# Design review: a nanobody against a RelE/ParE family toxin

The target was a type II toxin-antitoxin system RelE/ParE family toxin from Actinomycetes.

Target sequence: MTLNVRYHPEALAELRAGVAWYEDRGAGLGDRFEGAVDEVIDTVLEWPELGAIWPGWDSIPVVRSRRVAGFPYRLVYLVQPAELVVLALAHDKRLPGYWRERAGA

Starting nanobody, numbered sequentially rather than by an antibody scheme: QVQLVESGGGVVQPGRSLRLSCAASGFTISRKSVGWYRQAPGKQRELVASIKRYTGRINYADSVKGRFTISRDNSKNTMYLQMNSLKPEDTAVYYCATRTYKSRSGTYDIHWGQGTQVTVSS

This is the structural model for those sequences.
Amino acid sequence: MTLNVRYHPEALAELRAGVAWYEDRGAGLGDRFEGAVDEVIDTVLEWPELGAIWPGWDSIPVVRSRRVAGFPYRLVYLVQPAELVVLALAHDKRLPGYWRERAGA
Amino acid sequence: QVQLVESGGGVVQPGRSLRLSCAASGFTISRKSVGWYRQAPGKQRELVASIKRYTGRINYADSVKGRFTISRDNSKNTMYLQMNSLKPEDTAVYYCATRTYKSRSGTYDIHWGQGTQVTVSS
Repeated sequence: MTLNVRYHPEALAELRAGVAWYEDRGAGLGDRFEGAVDEVIDTVLEWPELGAIWPGWDSIPVVRSRRVAGFPYRLVYLVQPAELVVLALAHDKRLPGYWRERAGA
Repeated sequence: QVQLVESGGGVVQPGRSLRLSCAASGFTISRKSVGWYRQAPGKQRELVASIKRYTGRINYADSVKGRFTISRDNSKNTMYLQMNSLKPEDTAVYYCATRTYKSRSGTYDIHWGQGTQVTVSS
């Protein structure tokens, strides 16, 4: 069964902000950032359990994260019966777990 | 085996329309970022339109905005380019392609179709 991918609206906003930020720093860097995020999504669609369980998370569905290669971000996601939900693109310097209410929303 | 086959090119008068098709095999088109590129004689290949696979974000070259529309039909595993209000400067070989960033190498994997000629002549 193939999962659909859904971005939480705030996660999509974080993606777009990151793309814009990197593109301002160098032509093509925004595209590389977005491509690296897509690569992580490809990986977790095939192997959903590769992301580490978020420390202290004890609810279902389980929230996991995985680093975006080459960038100081983590993809924060959960898996539901028909979809993989991207909860956050969390920059390493953000307060850990700032996105928690997106999982309950 | 990833394959992309373009069709729908031809010779048309300015102001007319064409619809290009790109049939994909060996992969599911909705799982790849896909796009249309074109190359006019003596010029570099340029991006015309693209769709990102997970966000669905569509981008157009400035020269075609408002005239061209990219779309996908997942049930037919096919991408389209509707080209309206064609101009002589749209004359080119049109290619469909997939483009996937590979972080391990820092490069892009690109798979090209064979191309279809579009000629817009008065």

All structures and binding changes described here were computed, and none was measured.

## p.Tyr54Met and p.Ser103Asn

Once p.Tyr54Met in CDR2 and p.Ser103Asn in CDR3 were in the sequence, predicted affinity was far lower than at the start. Binder Tyr54 had rested against target Val5, Asp38, Ile41 and Leu45 and hydrogen-bonded to Asp42, while binder Ser103 had hydrogen-bonded to target Glu39. Methionine lacks tyrosine's ring and hydroxyl, but the candidate could not be placed reliably, and neither mutation could be blamed alone. The starting sequence remained the working design.

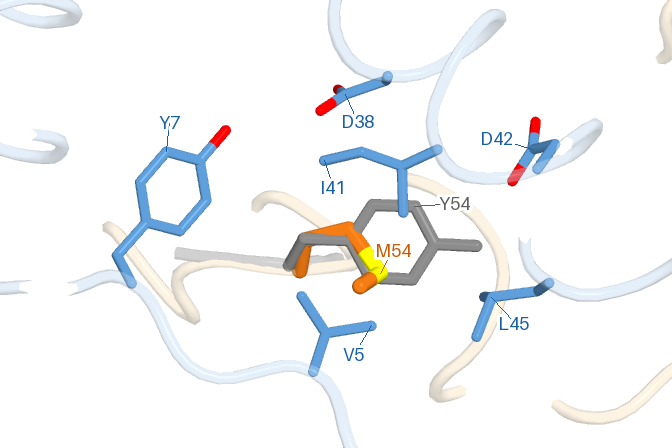
p.Tyr54Met laid onto the earlier pose, with the old side chain gray, the new one orange, and target residues including Val5, Ile41 and Asp42 blue. Here and below, any dashes link polar atoms that lie close in one sampled model; the text counts only contacts that most of the models share.

## p.Ser33Arg and p.Tyr54Leu

Carrying p.Ser33Arg in CDR1 and p.Tyr54Leu, the binder was severely impaired in predicted binding compared with the working design. Its Ser33 had only grazed target Asp38, and no dependable complex emerged to show whether arginine could pair with that acid. Leucine kept position 54 hydrophobic but could not replace the hydroxyl. Either mutation, or both, may have been responsible.

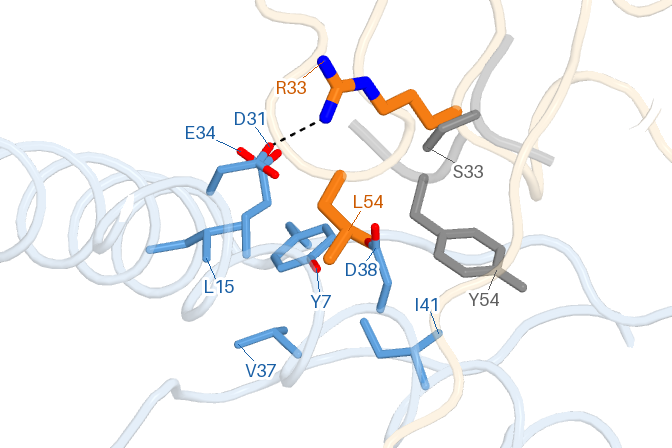
p.Tyr54Leu and p.Ser33Arg, with target residues including Tyr7, Glu34, Asp38 and Ile41.

## p.Ser103Pro

Relative to the working design, p.Ser103Pro was predicted to strongly disfavor complex formation. Binder Ser103 had engaged target Glu39 through both backbone and side chain. Proline has neither an amide hydrogen nor a hydroxyl to offer a carboxylate, which may explain the result, although the candidate's binding position was uncertain.

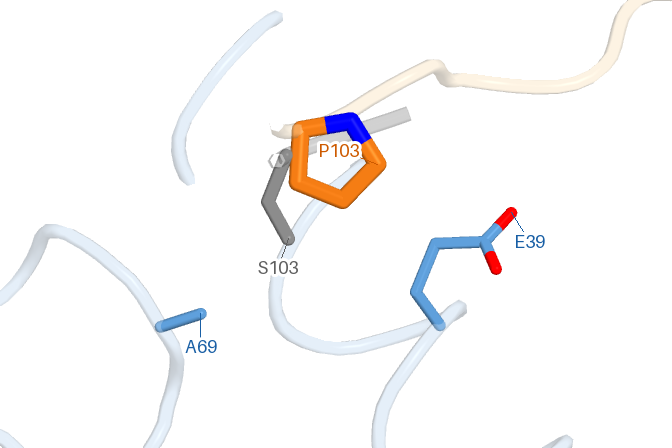
p.Ser103Pro beside target Glu39 and Ala69.

## p.Thr55Trp

With p.Thr55Trp in CDR2, expected affinity fell sharply below that of the working design. The binder's small threonine had nestled against target Tyr7 and Leu12. An indole ring may be too large for that space, but without a trustworthy pose, crowding remained an inference.

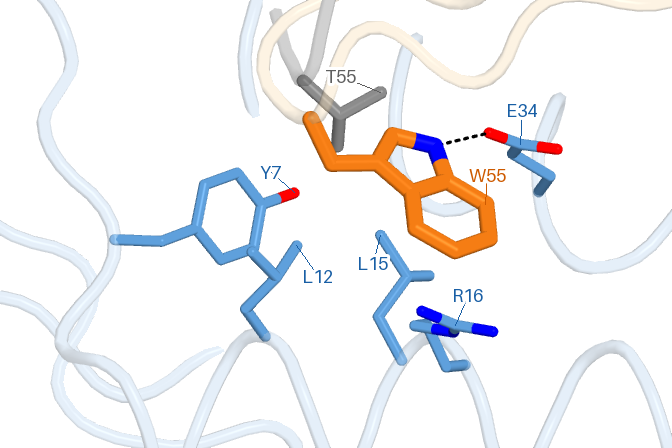
p.Thr55Trp among target Tyr7, Leu12, Leu15, Arg16 and Glu34.

## p.Lys52Arg

Carrying p.Lys52Arg in CDR2, the binder improved on the working design in modelled binding. Lysine had formed a salt bridge with target Asp31 and leaned against Glu34. Arginine kept the bridge and extended the pairing to target Glu34 and Asp38. Its broad guanidinium group probably spanned these acids, which lie along one face of a helix, better than lysine's compact amine. The mutation was carried forward.

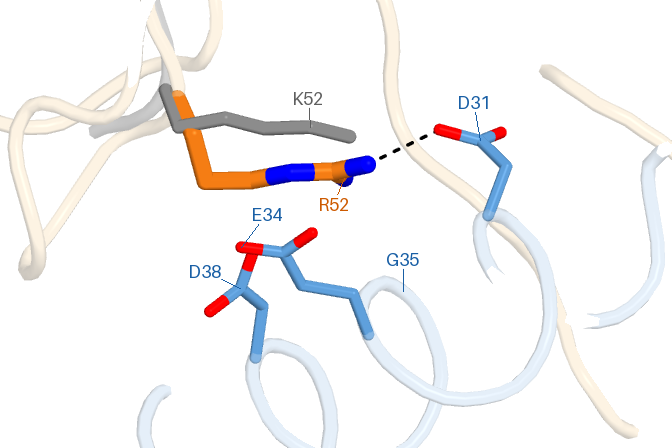
p.Lys52Arg facing target Asp31, Glu34, Gly35 and Asp38.

## p.Ser103Arg

Against the new working design, p.Ser103Arg appeared in the prediction to disfavor complex formation. The hydrogen bonds to target Glu39 disappeared, and arginine lay against target Ala69 instead of pairing with the acid. Binder Arg53 gained a salt bridge to target Asp38, apparently too little to compensate. A nearby positive charge seemed a poor substitute for well-placed hydrogen bonds.

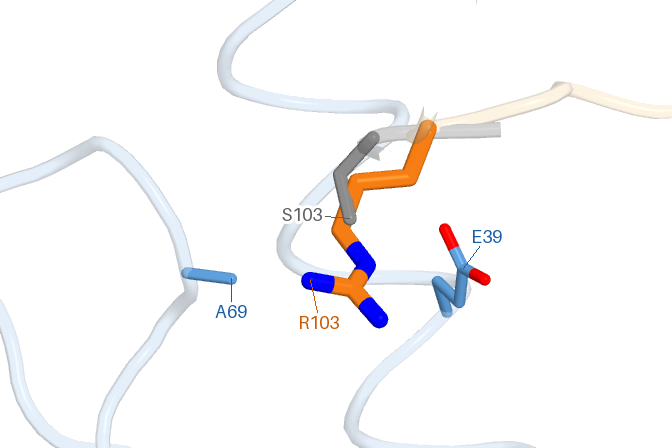
p.Ser103Arg with target Glu39 and Ala69.

## p.Ser103Met

Once p.Ser103Met was in place, computed affinity was much lower than the working design's. Methionine contacted target Phe71 and gave up the bonds to Glu39. The effects reached CDR2: binder Arg53 gained bonds to target Asp38, while binder Tyr54 picked up target Tyr7 but lost its packing against Asp38 and Leu45 and its hydrogen bond to Asp42. This disturbance may explain why methionine cost more than arginine.

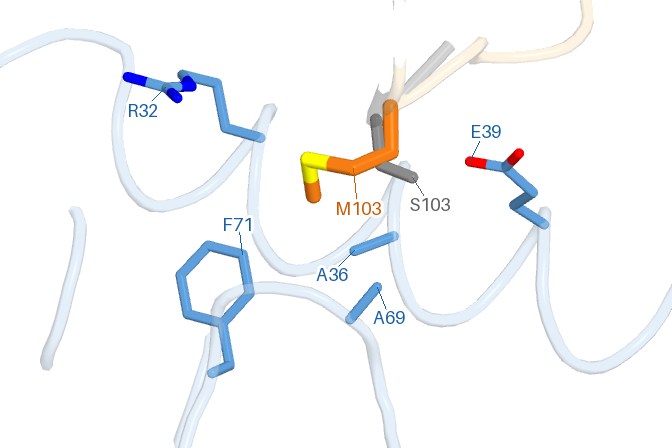
p.Ser103Met with target residues including Glu39, Ala69 and Phe71.

## p.Tyr54Asn

Bearing p.Tyr54Asn, the binder was expected to bind far more weakly than the working design, and no convincing complex was obtained. Asparagine can form hydrogen bonds, but it is probably too short and polar to cover target Val5, Ile41 and Leu45 while reaching Asp42. Here, replacing the tyrosine was enough by itself to cause a large loss.

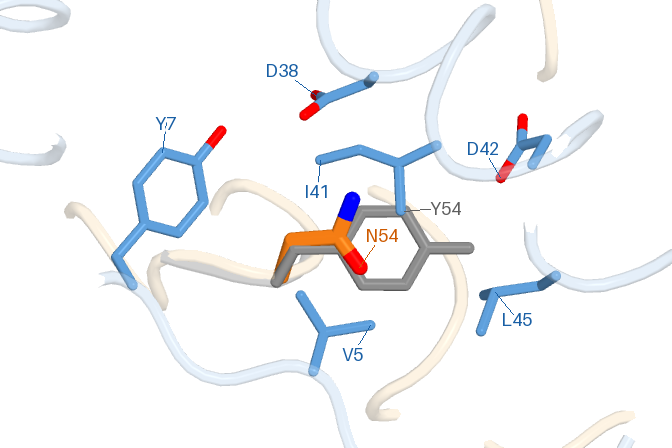
p.Tyr54Asn laid onto the earlier pose, near target Val5, Ile41, Asp42 and Leu45.

## p.Tyr101Ile

Relative to the working design, p.Tyr101Ile in CDR3 heavily disfavored the modelled complex. Binder Tyr101 had lain across target Arg32, Gly35 and Ala36, where the small glycine and alanine leave room for a flat ring against the helix. Branched isoleucine presumably could not cover that surface, though the candidate's placement was too uncertain to confirm this.

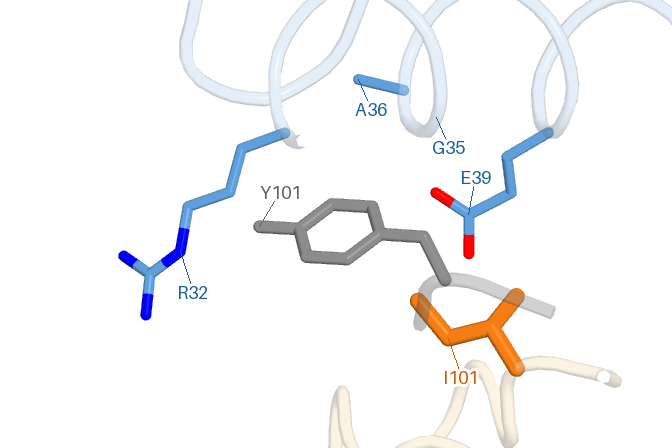
p.Tyr101Ile superimposed on the earlier pose, with target Arg32, Gly35, Ala36 and Glu39.

## p.Arg31Thr

With p.Arg31Thr in CDR1, predicted affinity dropped far below that of the working design. Binder Arg31 had hydrogen-bonded to the backbone of target Leu3, whereas threonine made no lasting contact. This candidate alone could not distinguish the cost of losing that bond from an effect of threonine on the loop.

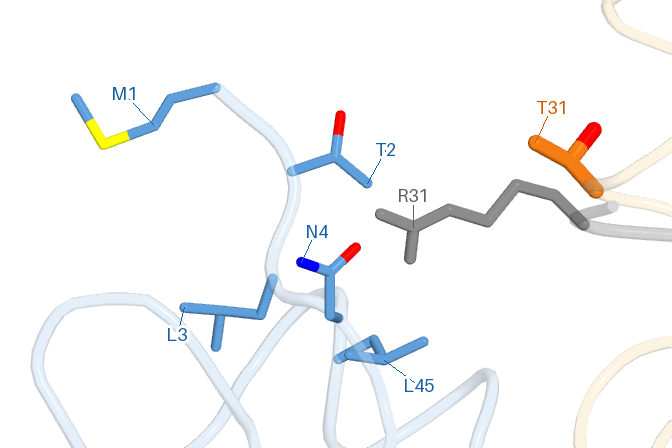
p.Arg31Thr near target Met1 through Asn4 and Leu45.

## p.Tyr54Gln

Carrying p.Tyr54Gln, the binder fell well short of the working design in computed binding and had no well-defined place on the target. Glutamine reaches farther than asparagine, yet the extra length brought no rescue. An amide seemed unable to stand in for a ring on the hydrophobic patch around target Ile41.

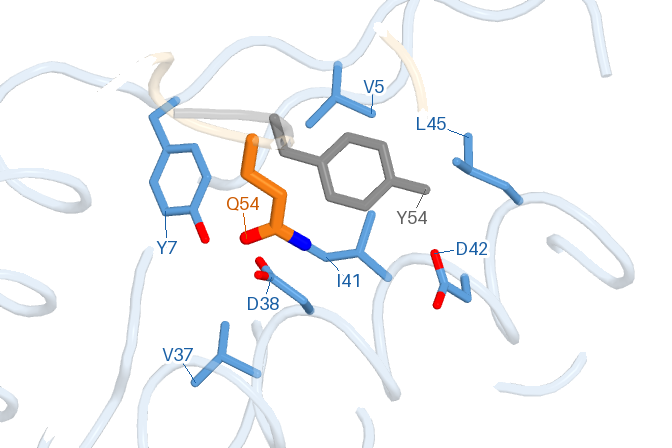
p.Tyr54Gln laid onto the earlier pose, with target residues including Val5, Ile41, Asp42 and Leu45.

## p.Arg53Lys

Compared with the working design, p.Arg53Lys in CDR2 was predicted to favor complex formation. Like arginine, lysine rested against target Asp38 and formed a salt bridge with Asp42, keeping a positive charge beside the acidic helix. The unchanged contacts did not explain the gain. The mutation joined p.Lys52Arg in the working design.

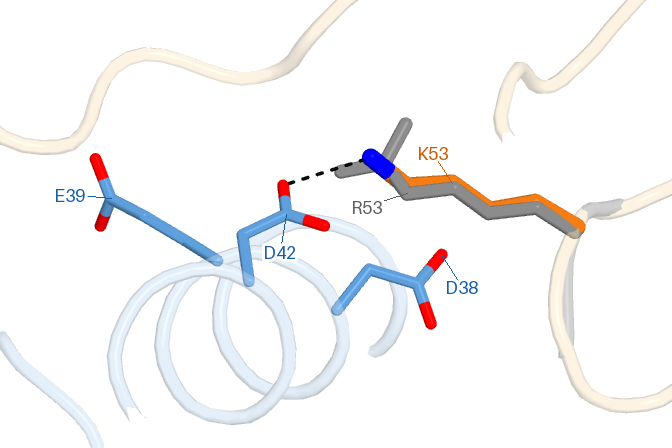
p.Arg53Lys beside target Asp38, Glu39 and Asp42.

## p.Arg31Val and p.Gly106Tyr

Once p.Arg31Val in CDR1 and p.Gly106Tyr in CDR3 were introduced, expected affinity was far lower than the working design's. Valine lost the bond to target Leu3 and found no stable partner. At binder position 106, glycine's backbone hydrogen bond to target Arg32 gave way to tyrosine packing against that residue. The nanobody also shifted on the target, and the mutations' effects could not be separated.

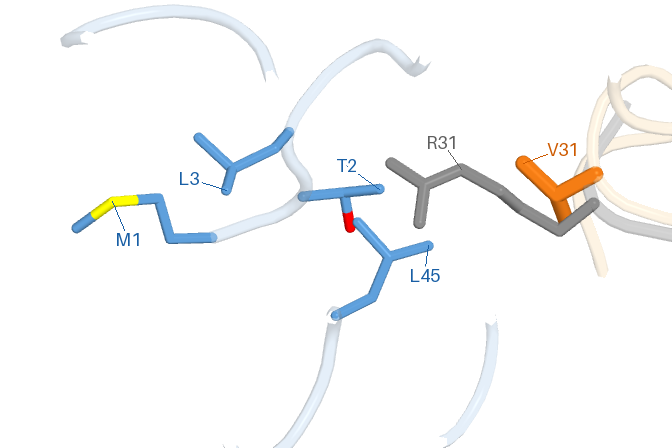
p.Arg31Val with target Met1, Thr2, Leu3 and Leu45.

## p.Arg31Ser and p.Arg52Phe

Carrying p.Arg31Ser and p.Arg52Phe, the binder surpassed the working design in predicted binding. Serine lost the bond to target Leu3 without replacing it. Phenylalanine surrendered arginine's salt bridges and lay against target Asp31 and Glu34. Nearby, binder Thr55 gained a hydrogen bond to target Glu34, and binder Lys53 no longer rested against target Asp38.

Exposed salt bridges compete with water, so ring packing and the new hydrogen bond may have outweighed them, but neither mutation could be credited alone. The Leu3 bond was dispensable in this combination: perhaps the branching of threonine and valine had strained CDR1, or perhaps Phe52 offset the loss. Both mutations were carried forward.

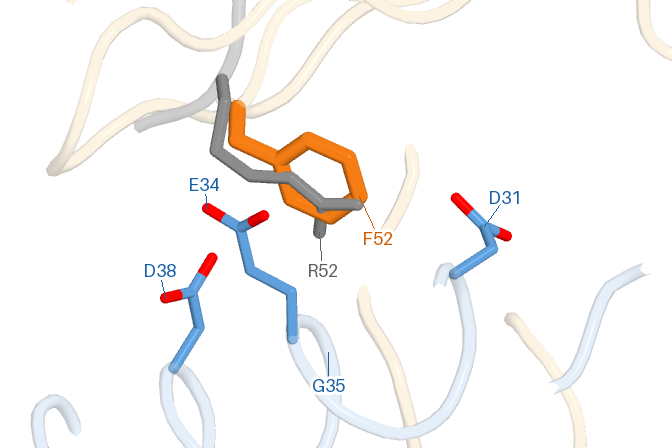
p.Arg52Phe facing target Asp31, Glu34, Gly35 and Asp38.

## p.Phe52Leu

Relative to the updated working design, p.Phe52Leu was computed to strongly disfavor association, and no reliable pose remained. Binder Phe52 had spanned target Asp31 and Glu34. Since lysine and arginine had also been accommodated there, the position seemed to need reach or a broad face more than hydrophobicity alone.

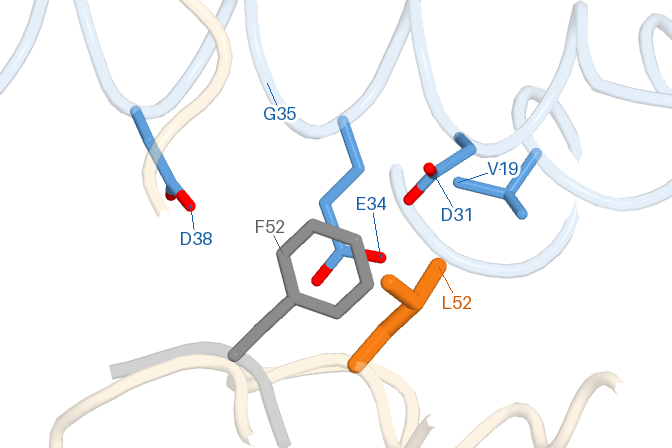
p.Phe52Leu with target residues including Val19, Asp31 and Glu34.

## p.Gly106Pro

With p.Gly106Pro in the sequence, modelled affinity was much lower than the working design's. Glycine and proline alike only brushed target Arg32, but contacts changed elsewhere. Binder Thr55 lost target Leu12, binder Tyr101 lost target Ala36, and binder Ser103 lost a hydrogen bond to target Glu39, while binder Arg57 and Asn59 engaged target Asp31. Proline's rigid backbone may have reshaped CDR3 and unsettled the wider interface.

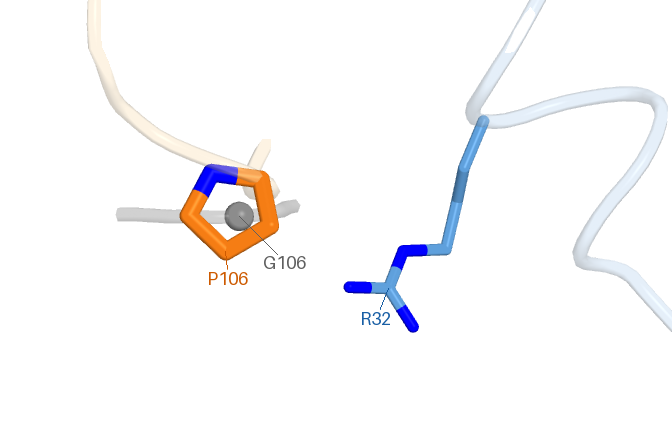
p.Gly106Pro beside target Arg32.

## p.Tyr101Leu

Bearing p.Tyr101Leu, the binder was greatly impaired in expected binding next to the working design and could not be positioned with confidence. Leucine branches farther from the backbone than isoleucine but fared similarly. This pointed to the loss of tyrosine's flat contact with target Arg32, Gly35 and Ala36 as the likely common cause.

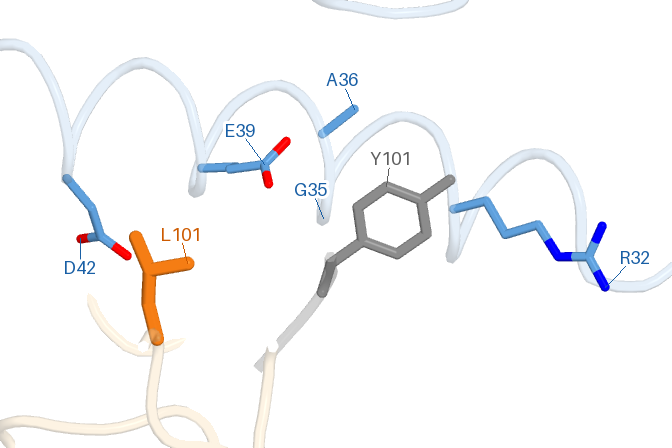
p.Tyr101Leu laid onto the earlier pose, with target residues including Arg32, Gly35 and Ala36.

## p.Ser50Phe and p.Tyr101Gly

Against the working design, p.Ser50Phe in CDR2 and p.Tyr101Gly were together predicted to disfavor complex formation by a wide margin. Binder Ser50 had only skimmed target Asp31, and neither new residue held a consistent contact. Binder Arg99 and Tyr108 lost their bonds to target Asp31, which paired instead with binder Arg57 and Asn59, and binder Ser103 lost a hydrogen bond to target Glu39. Removing the tyrosine plausibly loosened CDR3, although Phe50 may have contributed.

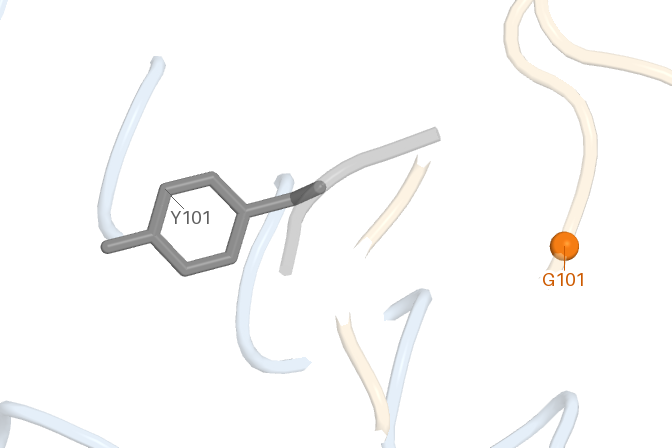
p.Tyr101Gly with the old binder laid onto the new pose and no target residue close enough to draw.

## p.Thr55Val

Once p.Thr55Val was in the sequence, predicted affinity was far below the working design's. Threonine had touched target Tyr7 and Leu12 and hydrogen-bonded to Glu34; valine maintained none of these contacts, and the binder moved. Because valine is nearly the same shape, with a methyl in place of the hydroxyl, that polar group was probably important in this design. Threonine was retained.

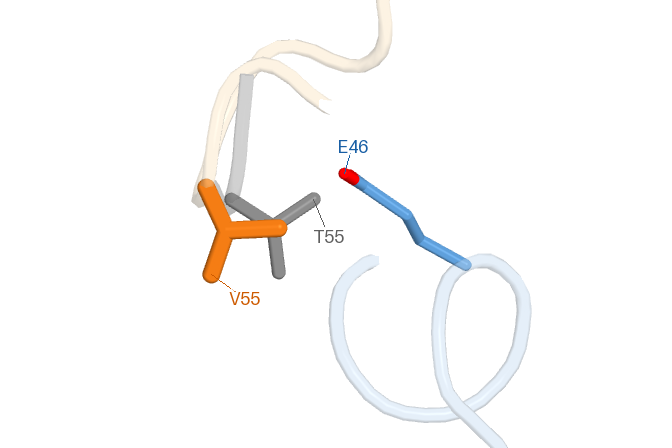
p.Thr55Val with the old binder laid onto the new pose, alongside target Glu46.

## The final design: p.Arg31Ser, p.Lys52Phe and p.Arg53Lys

The best design carried p.Arg31Ser, p.Arg53Lys and p.Lys52Phe, the last reached by way of arginine. Its interface was modelled with confidence, and its predicted binding was far better than that of the starting nanobody.

Final sequence: QVQLVESGGGVVQPGRSLRLSCAASGFTISSKSVGWYRQAPGKQRELVASIFKYTGRINYADSVKGRFTISRDNSKNTMYLQMNSLKPEDTAVYYCATRTYKSRSGTYDIHWGQGTQVTVSS

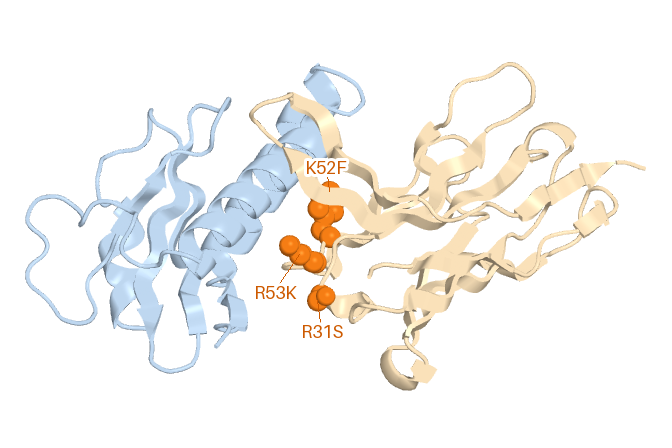
The final complex, with the target pale blue, the binder pale orange, and the side chains that differ from the start as orange spheres.

## What this target wants from a binder

The predictions favored a binder whose CDR2 and CDR3 covered the acidic helical face running from target Asp31 to Leu45, with aromatic rings supported by closely fitted hydrogen bonds. Binder Tyr54 combined packing against target Val5, Ile41 and Leu45 with a bond to Asp42, and binder Tyr101 lay over target Arg32, Gly35 and Ala36. Small hydroxyl side chains were preferred at binder Thr55, facing target Glu34, and binder Ser103, facing target Glu39.

Positive charge featured at specific sites: binder Lys53, Arg57 and Arg99 paired with target Asp42, Glu34 and Asp31, respectively. Lysine was preferred to arginine at position 53, whereas binder Arg57, Arg99 and Tyr108, which also contacted target Asp31, were never varied. At binder position 52, arginine outperformed lysine, and phenylalanine together with Ser31 did better still, so charge was not essential there.

The predictions argued against aliphatic or amide replacements for binder Tyr54, aliphatic ones for Tyr101, leucine at 52, threonine and possibly valine at 31, proline at 106, and removal of the hydroxyls at 55 and 103. New salt bridges did not rescue candidates that had lost hydrogen bonding to target Glu39, so preserving the rings and short polar contacts appeared to matter more than adding charge pairs.